The target is a phytocyanin domain-containing protein from lamiids: MKMQNHQNLLIKFSLLLIIILHHESYAMQHLVGDSIWTIPPTNNFYTNWSSSQVFFPGDTLYFQFDPEFYNVMQVSRREYGYCTSNQAYKVFNDGPLNITLIESGVFYYMCNILNYCELGQKFSVTVLQNSSNNYVPPPSTSS

The starting binder is a nanobody (VHH): EVQLVESGGGLVQAGGSLRLSCVASGIIISDHVMAWYRQPPGNERDWVATIRGDKADYADSVKGRFTVSRDNAKNTLYLQMNSLEPEDTATYYCWDANGRIWGQGTLVTVSS

In silico complex, binder last:
């Protein structure tokens, strides 16, 4: 393989890695449910939505709703399972709402209005470790 | 037992108006969160409007043109659609959010 062809292949590989890493380092805004935050059509609607997403620290959850209709509670796993919010970690009674995901881990959200959580207005978010932020740049090929 | 029956759809020219009706049985609509959704041909259902009590909320694409209302004595939900555009062409569904009951839908076609 000629030296010039080897350099071009390394440059193309480095550019692809840079594109991939820049894409992963951009904070994403996730529209919860891809629509309004509401009583969903099925109990699994928001769980299915969340499972189809990939979340990293720095991303945001965007809840589109009128606070006359709904709210958002961040709760423990236990309270998520029982649809209770007596000891909610955070209470959000205004909307539209943007929540920044600060840390990796699993976080639980629900609406506490009437029986809406029991009707499936809840979901969990798995926020992955942002290992791409520990990226060591490839060796520079000064030419 | 719970039924939502939509009516009032049809063919209308752009700029025209239609009023959709949704007659409910088996529930008292004034106690529920009621909504209109629409499904354009070949697409998913999109939210249009929601009403609870005396409050209504609208999708940005229909604000100022559509009005949701109800007649509690007739147990009927309405959608007044004004200044219709070809992009409003869809099957319109009445939705009882509390009971998770859909109507069968009524087709609205807006010709240019």
């Amino acid at each position: 393989m000629k030296m010039q062809n080897h350099q071009n292949l390394l440059i193309k590989f480095s550019l692809l890695l840079i594109i991939i890493l820049h894409h992963e380092s951009y904070a994403m805004q996730h529209l919860v449910g891809d629509s309004i935050w509401t009583i969903p059509p099925t109990n699994n609607f928001y769980t299915n939505w969340s499972s189809s997403q990939v979340f990293f620290p720095g991303d945001t959850l965007y809840f589109q709703f009128d606070p006359e209709f709904y709210n958002v509670m961040q709760v423990s796993r236990r309270e998520y399972g029982y649809c209770t919010s007596n000891q909610a970690y955070k209470v959000f009674n205004d909307g539209p709402l943007n929540i920044t995901l600060i840390e990796s881990g699993v976080f639980y959200y629900m609406c506490n209005i009437l029986n809406y959580c029991e009707l499936g207005q809840k979901f969990s978010v798995t926020v992955l470790q942002n290992s791409s932020n520990n990226y060591v740049p490839p060796p520079s090929t000064s030419s | 037992e719970v039924q939502l029956v939509e009516s009032g759809g049809g063919l209308v020219q752009a700029g025209g108006s239609l009023r959709l009706s949704c007659v409910a049985s088996g529930i008292i609509i004034s106690d529920h969160v009621m909504a209109w959704y629409r499904q354009p041909p070949g697409n998913e259902r999109d939210w249009v409007a929601t009403i609870r009590g005396d409050k209504a909320d609208y999708a940005d694409s229909v604000k100022g043109r559509f009005t949701v209302s109800r007649d509690n004595a007739k147990n009927t939900l309405y959608l007044q659609m004004n200044s219709l555009e070809p992009e409003d062409t869809a099957t319109y569904y009445c939705w009882d959010a509390n009971g998770r009951i859909w109507g069968q839908g009524t087709l609205v076609t807006v010709s240019s």

The site consists mostly of target loops. One stretch carries I36, I39, P41 and N43, another carries the acidic D66 and E68 beside the aromatic F69 and Y70, and a helical segment adds Y116 and L119. The nanobody meets F69 with CDR2, I36 with framework residue W47, and I39, P41, N43 and L119 with CDR3. Residues are numbered sequentially along each chain, not by an antibody scheme. All structures are computed, and each change in binding is a model's assessment of the interface rather than a measurement.

Each candidate is built on the best design so far, the incumbent, and compared with it. The first carries R52Y/A97R. In CDR2, R52 lies against target F69 and hydrogen-bonds to the backbone of E68 and F69, while A97 in CDR3 rests on target I39. Predicted affinity decreases sharply, and the starting design is retained. No reliable binding pose emerges. Tyrosine may fail to replace the arginine's hydrogen bonds, or a long, charged side chain may not fit beside I39, but the pairing leaves the cause open.

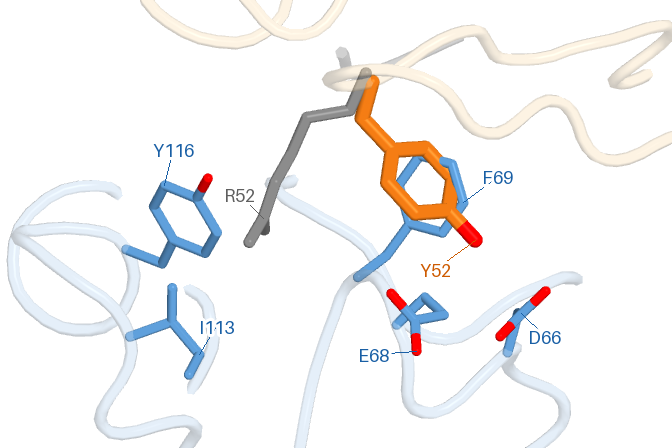
R52Y overlaid on the earlier pose near target E68, F69 and Y116, with the old side chain in gray, the new one in orange and target residues in blue. Throughout, dashed lines are the polar contacts of just the one model drawn; the description keeps to bonds found in a majority of the models.

N98S changes a CDR3 asparagine that only grazes target I39, Y116 and L119. Predicted affinity is essentially unchanged, so the incumbent keeps N98. The serine retains a glancing contact with L119, and it seems that neither small polar residue contributes much here.

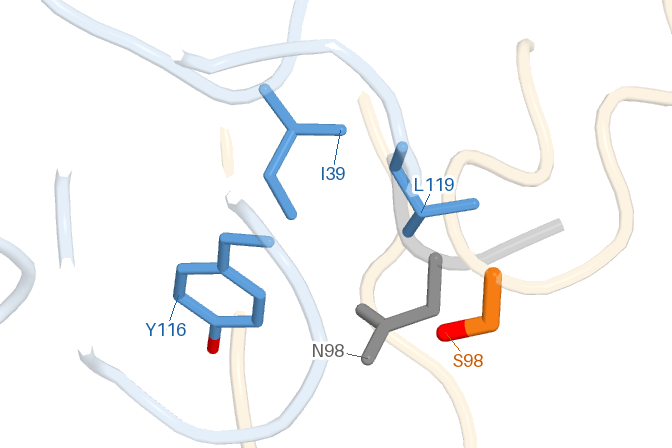
N98S beside target I39, Y116 and L119.

V33L lengthens a CDR1 side chain that just reaches target Y70 and Y116. The result is a large increase in predicted affinity, and this candidate becomes the incumbent. Leucine sits against both tyrosines and also reaches target I39. Its extra carbon probably fills space that valine leaves open, burying nonpolar surface where separate segments of the target meet.

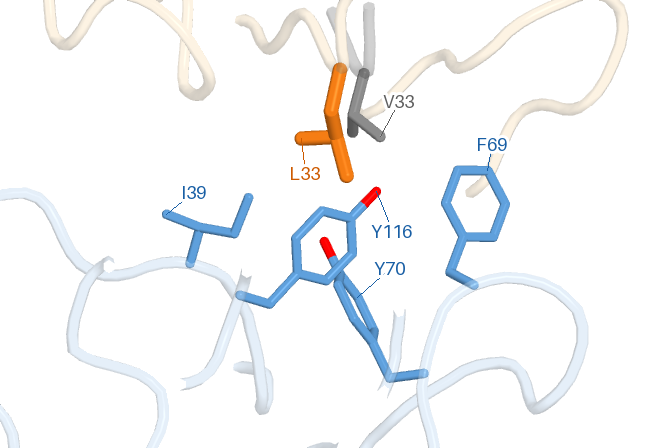
V33L among target I39, F69, Y70 and Y116.

With L33 in place, W95Y exchanges one aromatic residue for another in CDR3, where tryptophan lies against target P41. Predicted affinity decreases steeply. Tyrosine forms a hydrogen bond to the backbone of target P40 but gives up the packing on P41. Proline rings associate well with broad aromatic faces, and the new bond, which must compete with water, is probably poor compensation.

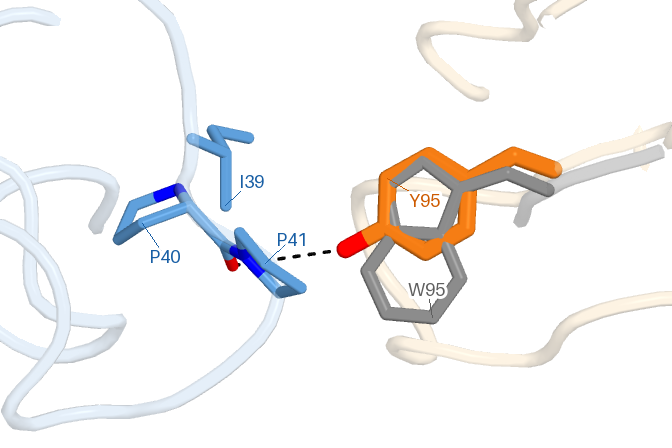
W95Y next to target I39, P40 and P41.

T50F puts an aromatic ring in place of a CDR2 threonine that contacts target F69. A large decrease in predicted affinity follows. The phenylalanine touches target I36, T38 and Y70 as well as F69, so the contacts alone do not explain the loss. One possibility is that the ring crowds the interface and disturbs the fit of its neighbors.

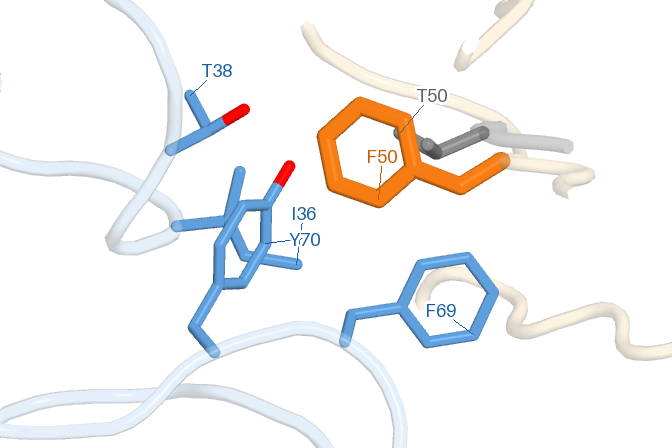
T50F with target I36, T38, F69 and Y70.

L33R replaces the leucine lying against target I39, Y70 and Y116. Predicted affinity falls far below that of the incumbent, and the nanobody can no longer be placed with confidence. A likely reason is that arginine brings both extra length and a charge, which is costly to bury among hydrophobic side chains.

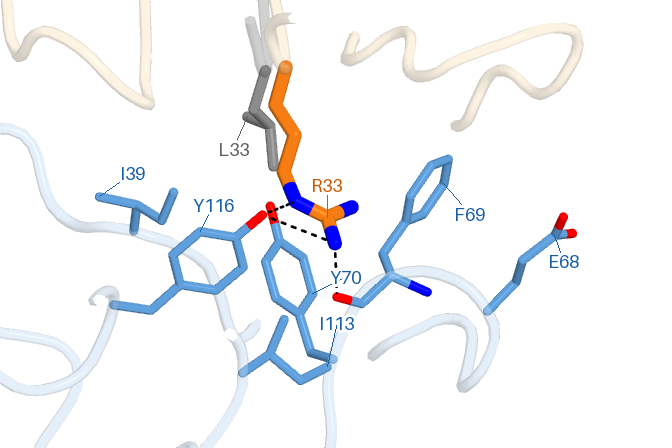
L33R near target I39, E68, Y70 and Y116.

R100Y alters a CDR3 arginine that hydrogen-bonds to target N43 and the backbone of L119, and also leans on L119. This candidate shows a large decrease in predicted affinity, with no dependable model of the complex. Arginine offers hydrogen-bond donors at the end of a flexible chain, an arrangement that a rigid phenol presumably cannot reproduce.

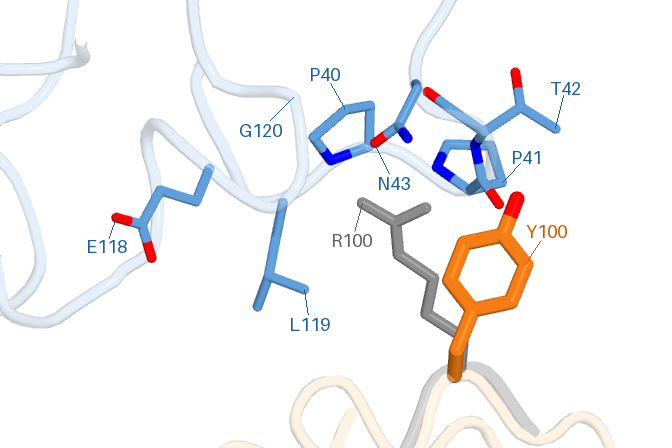
R100Y overlaid on the earlier pose, near target T42, N43 and L119.

L33I/R100P changes both the leucine that contacts target I39, Y70 and Y116 and the arginine that bonds to target N43 and L119. Predicted affinity decreases greatly, and the binding pose is uncertain. Proline has no hydrogen-bond donor and may bend CDR3, while isoleucine reshapes the CDR1 contact. This candidate alone cannot apportion the loss between them.

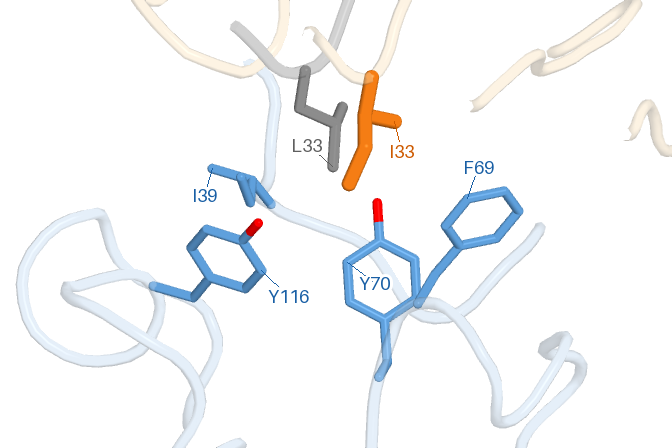
The L33I mutation of the pair, with target I39, F69, Y70 and Y116.

D57Y removes a negative charge from CDR2, where the aspartate touches target F69 and sits against the similarly charged D66. Predicted affinity drops markedly. Tyrosine contacts the same residues and should relieve the repulsion, so the contacts offer no clear explanation. The bulk of the ring may cost more than removing the charge returns.

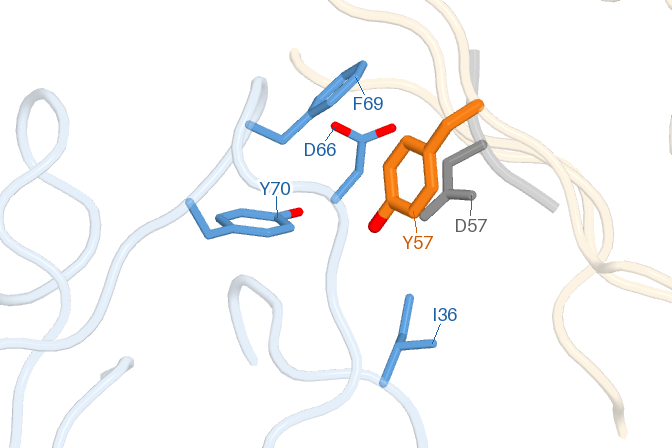
D57Y beside target D66 and F69.

R100I substitutes a branched hydrocarbon for the arginine that engages target N43 and L119. The decrease in predicted affinity is large, and no convincing pose is found. Isoleucine could in principle pack against a leucine, but its side chain cannot form hydrogen bonds. Together with R100Y, this suggests that the position depends on arginine's reach and polar tip.

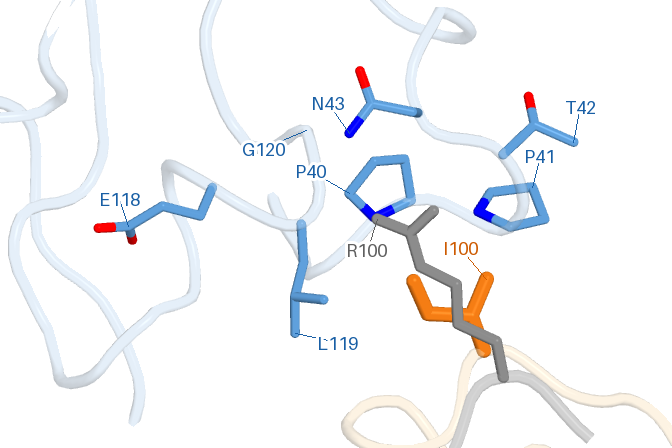
R100I near target P41, T42, N43 and L119.

D57G/A97G strips away the aspartate side chain next to target D66 and F69 and the methyl group resting on target I39. Predicted affinity decreases, plainly though not drastically, and the V33L design remains the incumbent. G57 now only brushes D66 and F69, as G97 does I39 and L119, while binder R100 gains contacts with target I39 and P41. Lost packing or greater backbone flexibility at either glycine could outweigh that gain.

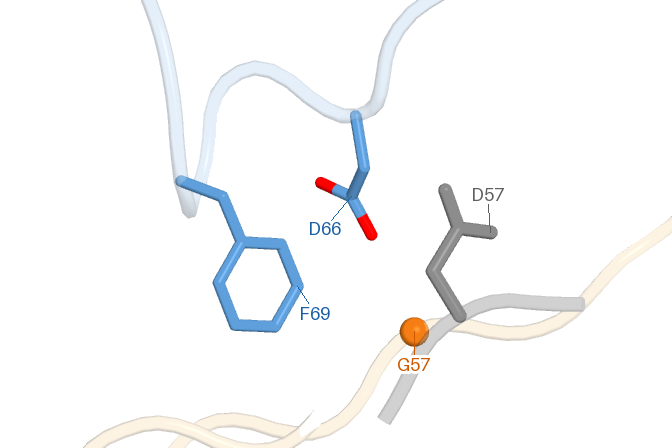
The D57G mutation of the pair, with target D66 and F69.

L33I, now on its own, swaps the leucine touching target I39, Y70 and Y116 for its isomer. Predicted affinity decreases strongly. Isoleucine keeps both tyrosine contacts but trades I39 for F69, and a hydrogen bond that the incumbent makes from binder R52 to target Y116 disappears. Like valine, isoleucine branches close to the backbone, so shape appears to matter here as well as hydrophobicity. This mutation is thus enough for a large loss even without R100P.

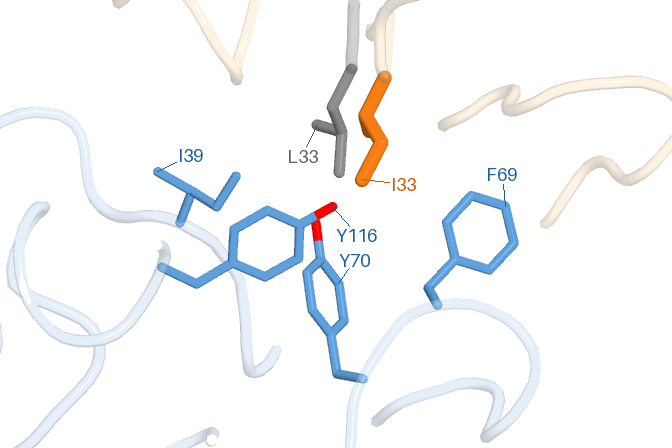
L33I among target I39, F69, Y70 and Y116.

L33Y/D57Y installs tyrosine in place of both the leucine facing target I39, Y70 and Y116 and the aspartate facing target D66 and F69. Predicted affinity is much reduced, and the modelled complex is too uncertain to interpret. Since D57Y alone already causes a large decrease, the effect of L33Y cannot be isolated, although its ring may well be too big for the space leucine fills.

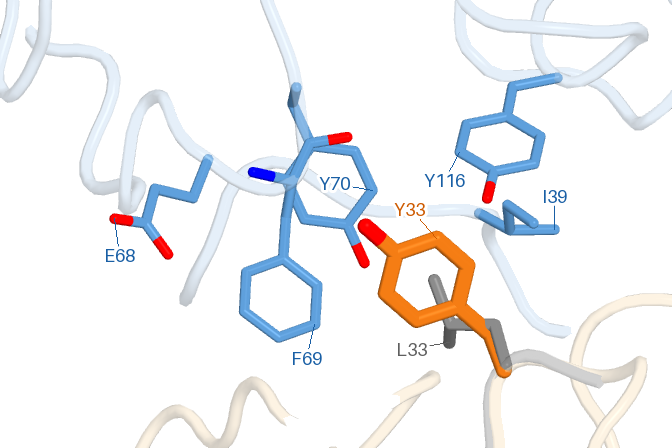
L33Y overlaid on the earlier pose, near target I39, Y70 and Y116.

T50I/D57T changes the CDR2 threonine that contacts target F69 and the aspartate that contacts target D66 and F69. Predicted affinity increases, and both mutations join L33 in a new incumbent. I50 and T57 keep the same partners, but the like-charge pairing with D66 is gone, and binder framework residue D46 gains a hydrogen bond to target S35. Isoleucine may give F69 a more hydrophobic neighbor without the bulk of phenylalanine. Threonine may remove the repulsion while avoiding both the size of tyrosine and the gap left by glycine. Either mutation, or both, could account for the gain.

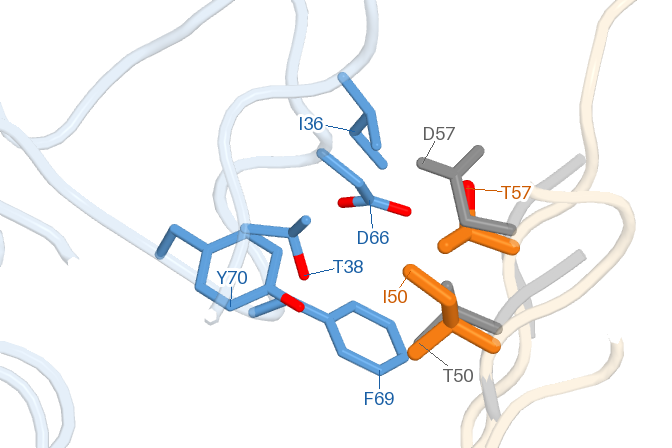
T50I/D57T with target I36, T38, D66, F69 and Y70.

On this background, L33H places an imidazole ring where leucine meets target I39, Y70 and Y116. Predicted affinity decreases sharply, so the incumbent stands. The variant has no trustworthy pose, but a flat, polar ring is plausibly a poor match for a surface that suits leucine.

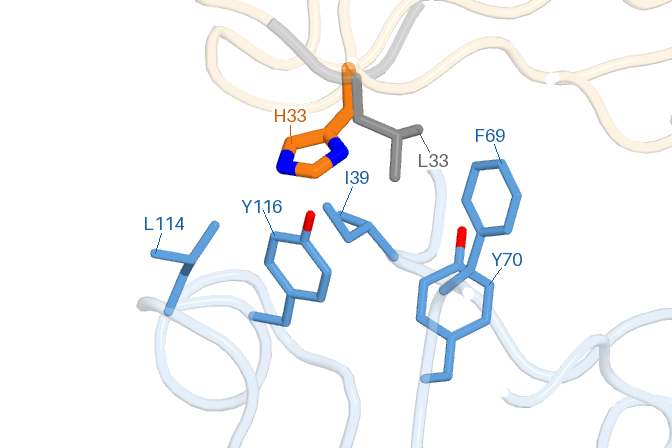
L33H overlaid on the earlier pose, near target I39, Y70 and Y116.

The best design overall is V33L/T50I/D57T, with a confidently modelled interface and a predicted affinity far above that of the starting nanobody: EVQLVESGGGLVQAGGSLRLSCVASGIIISDHLMAWYRQPPGNERDWVAIIRGDKATYADSVKGRFTVSRDNAKNTLYLQMNSLEPEDTATYYCWDANGRIWGQGTLVTVSS

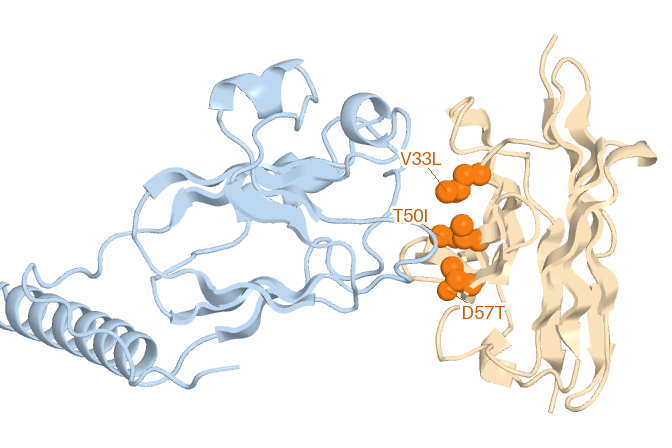
The final complex, with the target in pale blue, the binder in pale orange and the side chains of V33L/T50I/D57T as orange spheres.

For this target, the predictions favor closely fitted hydrophobic contacts supported by hydrogen bonds. The clearest preference is for leucine at binder position 33, against target I39, Y70 and Y116, where valine, isoleucine, arginine and histidine all fare far worse. In CDR3, they favor tryptophan at 95 to cover target P41 and arginine at 100 to bond with target N43 and the L119 backbone, whereas position 98 accepts asparagine or serine. Near target F69 and D66, the preferred combination is compact and uncharged, with isoleucine at 50 and threonine at 57.

The best design also keeps R52, bonded to target Y116 and the backbone of E68 and F69, and A97 against target I39, although neither is tested alone. Binder D46, W47 and K55 complete the interface at target S35, I36 and F69, respectively. The changes to avoid are bulky aromatic rings at 50 and 57, paired glycines at 57 and 97, and replacements that sacrifice the broad ring of W95 or the hydrogen bonds of R100.